# A helical minibinder against a multi-ubiquitin domain-containing protein

Let's begin with the starting design, a helical minibinder of 67 residues. It lays its second, third and fourth helices across our target, a multi-ubiquitin domain-containing protein from Enterobacterales.

Here is the starting binder: MEEIFEKLKKEFKSDPIIASFLRYVRYSFQNGFEVTEEDYIFILFELPDEKYEKFQKLIKELEKRIK

And here is the target: MKNKFIKINDKIVEIDDLTPTGAQILLVAGVKDIVEYVLFQKLKNGLLEEIRPEEKTTLDKEGVETFLMFNSDRTYRFTLNGKMFDWGAPSLTGATVKSLAECDFDSNDVWLEMKNEKDKLITDHEHIDLTQPNVERLYTQETSINIIVNAKMRVVNRRVISYWDVVHLAYEHAENKETSIYSVDYAKGPISNPEGSMVDGQYVQLTDGMIFYVTQTDKS

Co-folded model of the target and the binder:
């Protein structure tokens, strides 16, 4: 007979009851003060459902159910692509939003809907504050960024690109040969790295209007 | 470190969302950012326990080698 396992945050734990209460789930996760936690179950439709301590849930005999627990005395609310989400922390990052949306991380951006102004791009490590009275409205959108490579306008459909991606925008047929070296420099980059250079193996985050200078040189 | 990324790419090569997530992981570690379980737990929802644990182990190993 197989033991039953569930996922709680970053842990996989064993549980003996197929109809546990929220309190029982928190206890197997090692929580001492149950009343200080909120618990969510991830549903197959991608939404989160809060499980109260006294509330029972039914675990499938097959598979591993996924739960999230937060040390919080309240829940927070936002929408994502028109769907309502409850959350257990006062903020979340753009990367977490992409994970919730189950979208391609390279080719999608996260946007915060703004009233009477331009919508705000939320970068992967930027936090969205959920503590304000209004419900934040988030959406994902396919990436389209205008950059300049060797004085020519290019449209890129990824927010993060590699050294070789940049080289190939400048020299479509460039190859990694020992006799050819490509220097890559940039300006008007993100605020954290407004200018700099790239070497093979590095990635850079793009900003609209970012400028790249790519030069082929011979080195020994 | 590159050997760990190659292991991840080989293990999960058939999943384009995981593949795109690995580029996010590389960029994050290159720039001193952490990658938390919240970032990947939802995209790994359907994986068998063994693959999920292997993914998690390799990500944490990558994080240790950068620090």
């Amino acid at each position: 007979m197989k033991n039953k396992f569930i996922k709680i945050n970053d842990k996989i734990v064993e549980i003996d009851d197929l109809t546990p209460t929220g309190a029982q789930i928190l206890l197997v996760a090692g929580v001492k003060d149950i009343v200080e936690y909120v618990l969510f179950q991830k549903l197959k439709n991608g939404l989160l459902e809060e499980i109260r301590p006294e509330e029972k849930t039914t675990l499938d005999k097959e598979g591993v159910e996924t739960f999230l627990m937060f040390n919080s005395d309240r829940t927070y609310r936002f929408t994502l692509n028109g769907k309502m989400f409850d959350w257990g922390a006062p903020s979340l990052t753009g990367a977490t939003v992409k994970s919730l949306a189950e979208c391609d991380f390279d080719s999608n951006d996260v946007w915060l809907e703004m009233k009477n102004e331009k919508d705000k791009l939320i970068t992967d490590h930027e936090h969205i504050d959920l503590t304000q009275p209004n419900v934040e409205r988030l959406y994902t959108q396919e990436t389209s960024i205008n950059i300049i490579v060797n004085a020519k306008m290019r449209v890129v459909n990824r927010r993060v690109i590699s050294y070789w991606d940049v080289v190939h925008l400048a020299y479509e047929h460039a190859e990694n040969k020992e006799t050819s070296i490509y220097s890559v420099d940039y300006a008007k980059g993100p605020i954290s790295n407004p200018e700099g250079s790239m070497v093979d193996g590095q990635y850079v985050q793009l900003t609209d209007g970012m400028i790249f200078y790519v030069t082929q040189t011979d080195k020994s | 470190m590159e050997e760990i990324f190659e292991k991840l790419k080989k293990e999960f090569k058939s999943d384009p969302i995981i593949a795109s997530f690995l580029r996010y992981v590389r960029y994050s570690f290159q720039n001193g950012f952490e990658v938390t379980e919240e970032d990947y737990i939802f995209i790994l929802f359907e994986l068998p326990d063994e693959k999920y644990e292997k993914f998690q182990k390799l990500i944490k190993e990558l994080e240790k080698r950068i620090k």

Helix 2 runs from the target loop around Phe105 toward the target's His125 and Tyr203. Helix 3 lies against a target helix bearing Thr96, Ser99 and Leu100, and against the strands beside it. Helix 4 meets the target's stretch from Lys7 to Ile12.

Every structure and binding outcome here is computed, and none is measured. Each mutant makes one edit to the best design so far, which I'll call the incumbent, and is judged against it.

## Side chains on helices 3 and 2

We start with F42W, on helix 3. Its predicted effect on binding, judged against the incumbent, is a reduction. The binder's Phe42 sits among the target's Leu48, Leu68 and Leu100, with Lys42 and Ser99 alongside, a largely greasy setting that suits a phenyl ring. With tryptophan, the complex cannot be modelled with confidence. My inference is that the larger ring lacks room. We keep phenylalanine.

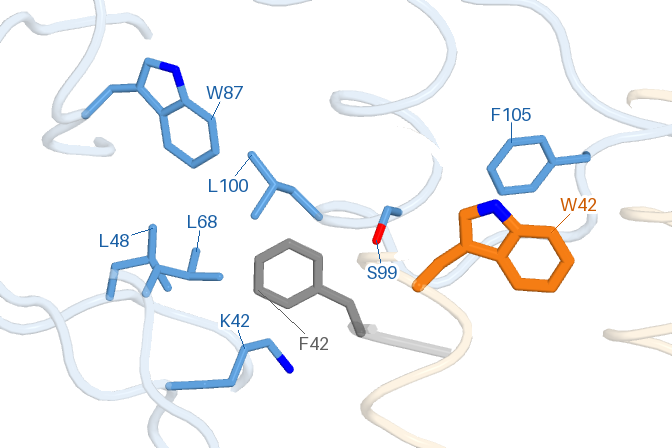
F42W, with the old side chain in gray, the new one in orange and target residues in blue, including Leu48, Leu68 and Leu100. Throughout, dashed lines are the polar contacts of just the one model drawn; the discussion ignores those that don't recur across predictions.

Now take R23W, on helix 2. Following this edit, the binder is expected to hold the target far less tightly. The binder's Arg23 forms salt bridges with the target's Asp106 and Asp165, hydrogen bonds to the backbone of Val160 and leans against Tyr203. The mutant finds no reliable placement. Tryptophan cannot pair with those acids by charge, and that loss probably outweighs any relief from repulsion by the target's nearby Arg158. Arginine stays.

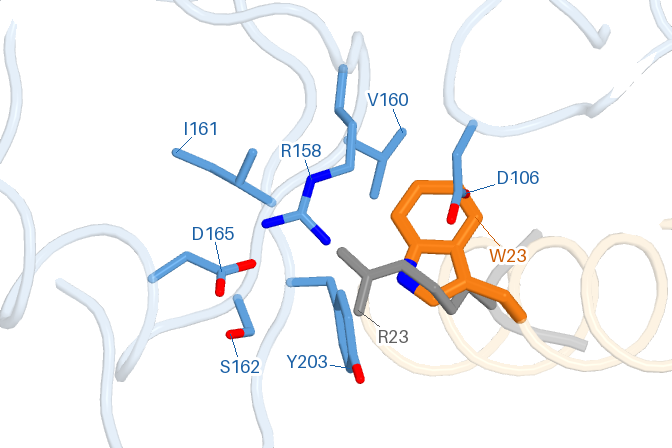
R23W laid onto the incumbent's pose, near the target's Asp106, Arg158, Asp165 and Tyr203.

## Helix 4 at the target's Ile12

Next comes E53I. Against the target, this mutant is predicted to perform far better than the incumbent. The binder's Glu53 rests on the target's Ile12, and so does Ile53, so the partner is the same and the chemistry differs. A branched hydrocarbon is plausibly a better match for isoleucine than a charged group that prefers water.

Elsewhere, the binder's Glu37 gains a hydrogen bond to the target's Asp10 backbone, its Asp39 gains one to the target's Thr93, and its Leu44 reaches Asp10. The whole binder may be seating better. We carry E53I forward.

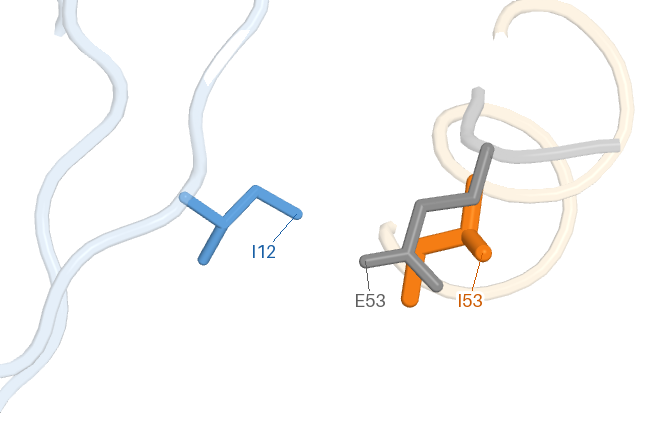
E53I beside the target's Ile12.

## Along helices 2 and 3

Consider S28N. Here the computed affinity goes down, and by a long way. The binder's Ser28 hydrogen bonds to the target's His125, whereas the mutant gives no trustworthy arrangement to inspect. Asparagine can hydrogen bond too, but it is longer and bulkier, so I suspect this spot depends on the short reach of a hydroxyl. Serine remains.

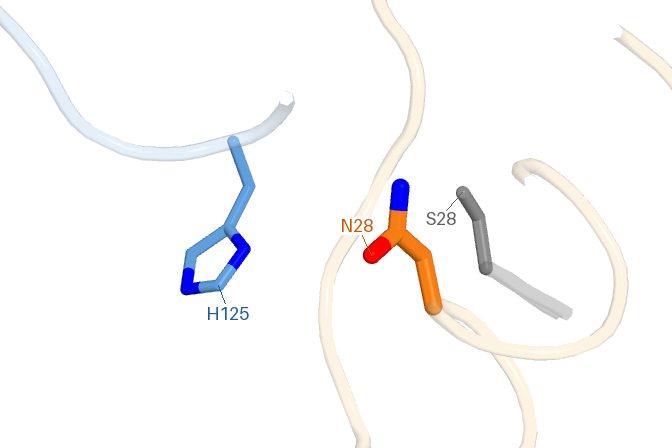
S28N beside the target's His125.

On helix 3 we try E38F. The modelled effect on binding, relative to the incumbent, is neutral. The binder's Glu38 touches the target's Trp87 and Thr96, and phenylalanine keeps both while adding Phe70. Next door, the binder's Glu37 gives up the target's Asp10 for a hydrogen bond to Asn9, and its Asp39 meets the target's Ala95. Gains and losses may simply cancel, and we stay with glutamate.

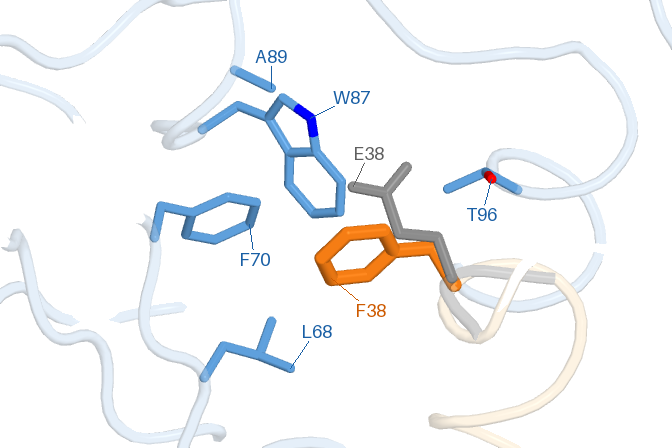
E38F with target residues including Phe70, Trp87 and Thr96.

## Helix 2 at the target's Tyr203

What about Y27N? With this edit, the binder is predicted to bind far less tightly. The binder's Tyr27 spreads its ring over the target's Val160, Tyr203, Val204 and Gln205. Asparagine keeps no lasting contact there, and the binder's Gln30 loses its hydrogen bond to the Tyr203 backbone. A small amide apparently cannot cover that surface, so we set the edit aside.

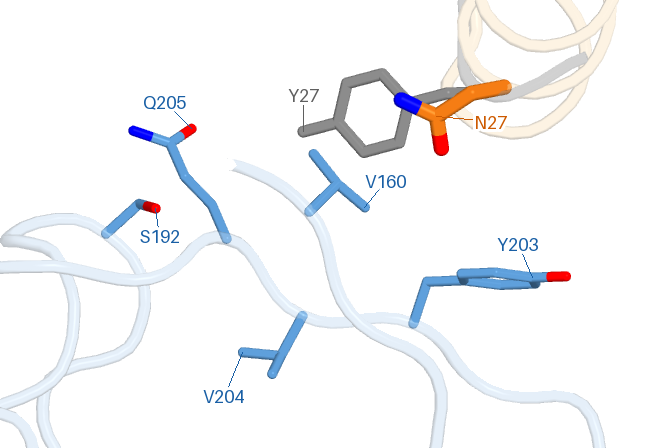
Y27N facing the target's Val160, Tyr203, Val204 and Gln205.

One helical turn along, we have N31L. In the predictions, this mutant performs on par with the incumbent. The binder's Asn31 only grazes the target's Asn193, and leucine only brushes Tyr203. Meanwhile the binder's Tyr27 gains a hydrogen bond to the target's Asp124 but leaves Val204 and Gln205, and its Arg23 comes away from Tyr203. Position 31 seems too peripheral for leucine to bury much surface. We keep asparagine.

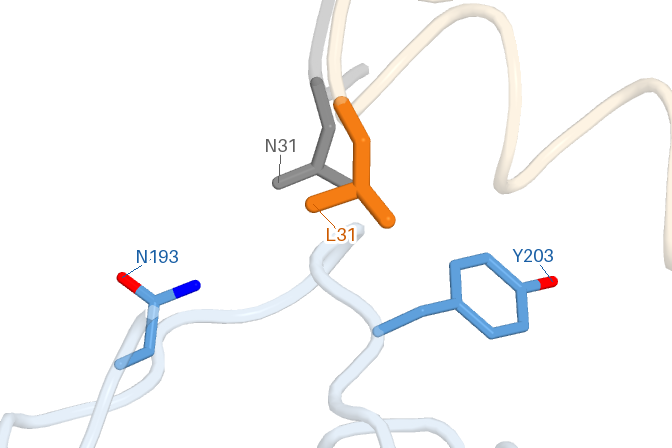
N31L near the target's Asn193 and Tyr203.

We return to position 27 with Y27D. Predicted affinity falls steeply. Where tyrosine covers a broad patch, aspartate just skims the target's Tyr203. The binder's Arg23 and Arg26 both lose contact with that residue, and Gln30 again loses its hydrogen bond to it. Since neutral asparagine also costs a great deal, the missing ring is a likelier explanation than the added charge. Tyr27 stays.

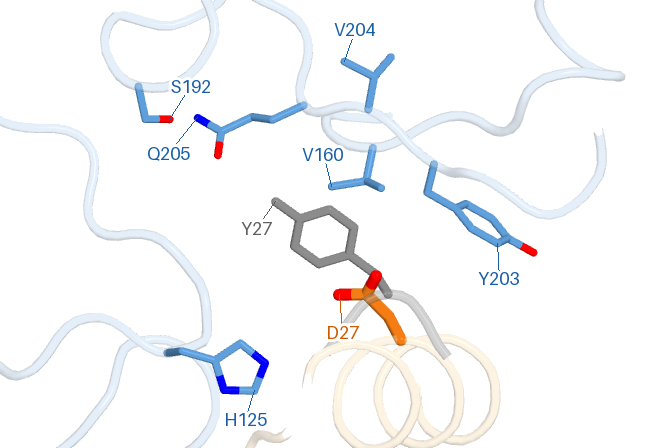
Y27D with target residues including His125, Val160 and Tyr203.

## Helix 2 at the target's Phe105

Now look at Y24H. Judged against the incumbent, its computed effect on binding is neutral. The binder's Tyr24 lies among the target's Ala95, Phe105, Asp124 and His125. Histidine keeps Phe105 and Asp124, adds a hydrogen bond to the latter, and lets the others go. The binder's Asp39 picks up Ala95, while its Leu44 leaves the target's Asp10. The new bond may compensate for the smaller ring, and the incumbent stands.

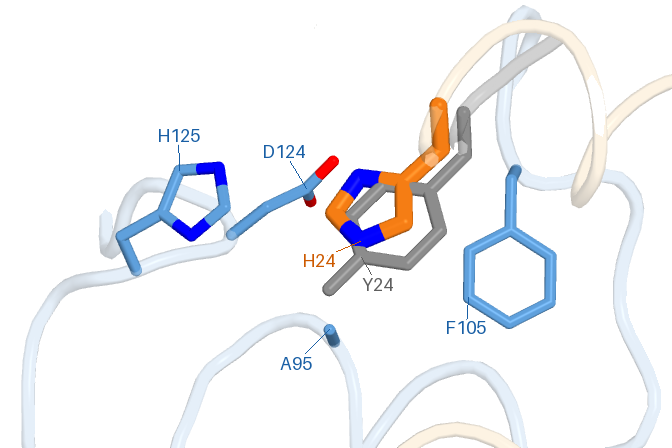
Y24H among the target's Ala95, Phe105, Asp124 and His125.

At the same position comes Y24F. After this edit, the binder is expected to bind about as tightly as the incumbent. Phenylalanine keeps all of tyrosine's neighbors, and the binder's Asp39 again reaches the target's Ala95. Only the hydroxyl is removed, so I infer that it contributes little here. We continue with tyrosine.

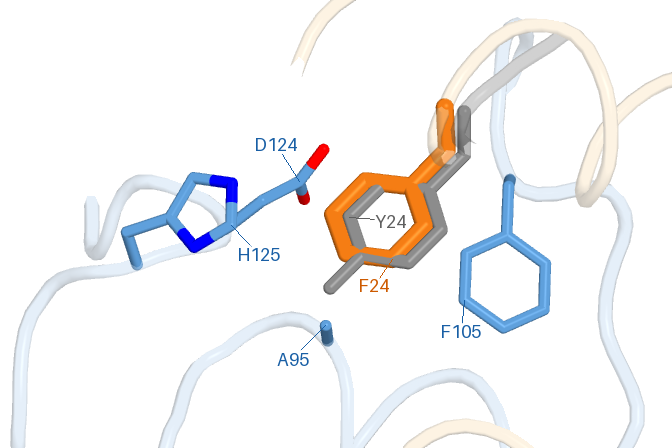
Y24F among the target's Ala95, Phe105, Asp124 and His125.

A turn earlier on the helix, we try F21D. This mutant is modelled as performing far worse than the incumbent. The binder's Phe21 lies against the target's Phe105, one aromatic residue on another, and with aspartate the binder's placement becomes uncertain. The likely trouble is that we remove a hydrophobic contact and put a charge beside a nonpolar ring. Phe21 is retained.

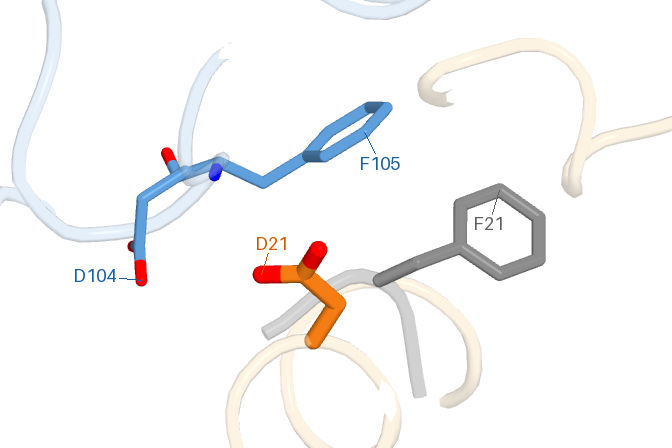
F21D laid onto the incumbent's pose, beside the target's Asp104 and Phe105.

## The faces of helices 4 and 3

Over on helix 4, the edit is Y52F. Predicted affinity goes up. The binder's Tyr52 contacts the target's Lys7, Asp10 and Ile12, and hydrogen bonds to the backbone of Asn9. Phenylalanine gives up that bond, keeps the other neighbors and adds Lys11, while the binder's Phe45 gains the target's Phe67.

Why might losing a hydrogen bond help? A hydroxyl must shed water to make one, and without it the ring may settle more comfortably. Y52F joins E53I in the incumbent.

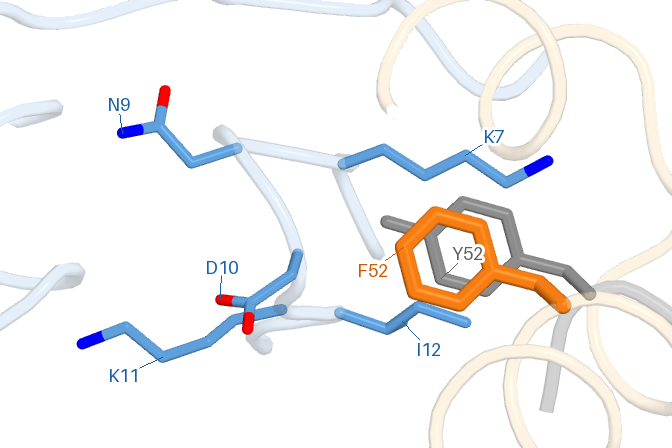
Y52F against the target's Lys7, Asn9, Asp10, Lys11 and Ile12.

On helix 3 we make I43S. Its predicted effect on binding is a large reduction from the incumbent. The binder's Ile43 presses against the target's Phe105, whereas serine makes only glancing contact with Phe105 and Ser99. The binder's Leu44 loses the target's Asp10, and its Phe45 loses Lys7 and Asn9. There are gains too, as the binder's Glu38 meets the target's Trp87 and its Gln56 bonds to the Asp10 backbone, but they apparently cannot replace the hydrophobic bulk. We keep isoleucine.

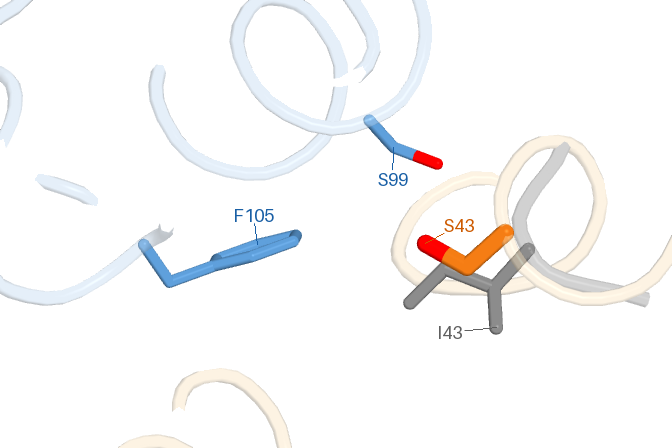
I43S near the target's Ser99 and Phe105.

Back on helix 4, take Q56V. Following this edit, the binder is expected to bind far more weakly. The binder's Gln56 lies against the target's Asp10 and hydrogen bonds to it. Valine, short and nonpolar, holds no consistent contact with the target.

Contacts also shift at a distance. The binder gains some with the target's His125, Lys7 and Val64, and loses some with Cys103, Asp104 and Ser99. Glutamine's long polar arm may help position the binder as a whole, and we leave it in place.

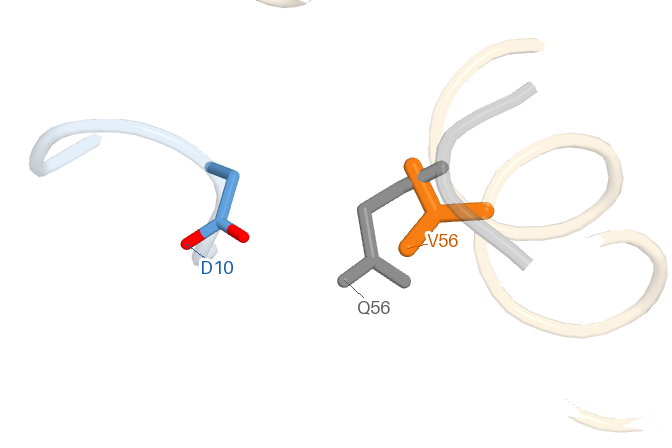
Q56V beside the target's Asp10.

## Helix 2 at the target's Asp124 and His125

We try Y24F again, now with Phe52 in the binder. Against the target, the mutant is predicted to perform on par with the incumbent. Either ring touches the target's Ala95, Phe105, Asp124 and His125, and the binder's Ile41 gains a contact with the target's Asp10. The hydroxyl looks dispensable in this background too, and the edit is not carried forward.

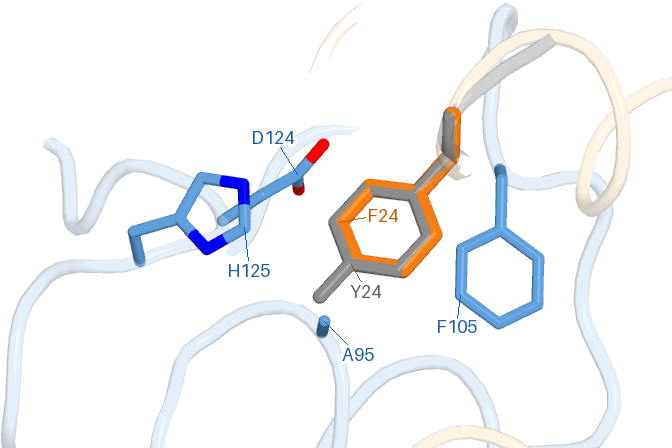
Y24F in the Phe52 background, with the target's Ala95, Phe105, Asp124 and His125.

## The whole interface

The best design overall carries E53I and Y52F. Its interface is modelled with confidence, and it is predicted to bind far better than the starting design.

Here is its sequence: MEEIFEKLKKEFKSDPIIASFLRYVRYSFQNGFEVTEEDYIFILFELPDEKFIKFQKLIKELEKRIK

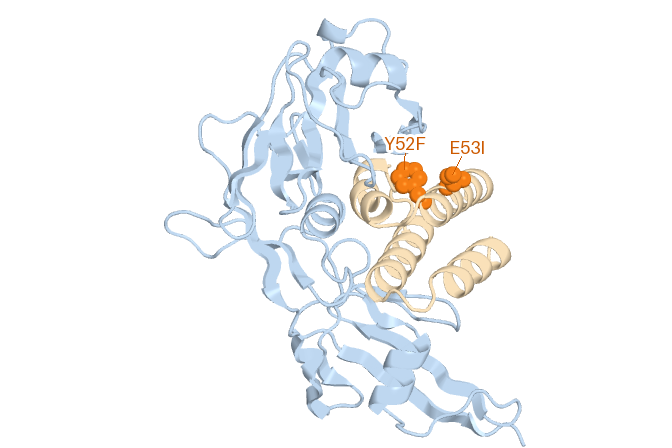
The final complex, with the target in pale blue, the binder in pale orange and the side chains from E53I and Y52F as orange spheres.

So what does this target want? On helix 4, the predictions favor nonpolar side chains facing the target's Ile12, with phenylalanine at binder position 52 and isoleucine at 53. At 56 they favor glutamine, which can reach and hydrogen bond to the target's Asp10.

On helices 2 and 3, they favor the binder's hydrophobic Phe21 and Ile43 against the target's Phe105, and its Phe42 among the target's leucines. They also favor a broad ring at 27 over the target's Tyr203 strand, arginine at 23 for the target's Asp106, and a small serine at 28 for the target's His125. There is some freedom, since position 24 accepts tyrosine, phenylalanine or histidine, and N31L and E38F make little predicted difference.

The predictions argue against putting small polar residues at 21, 27 or 43, enlarging Phe42 to tryptophan or Ser28 to asparagine, and trading the polar reach of Arg23 or Gln56 for a hydrophobic side chain.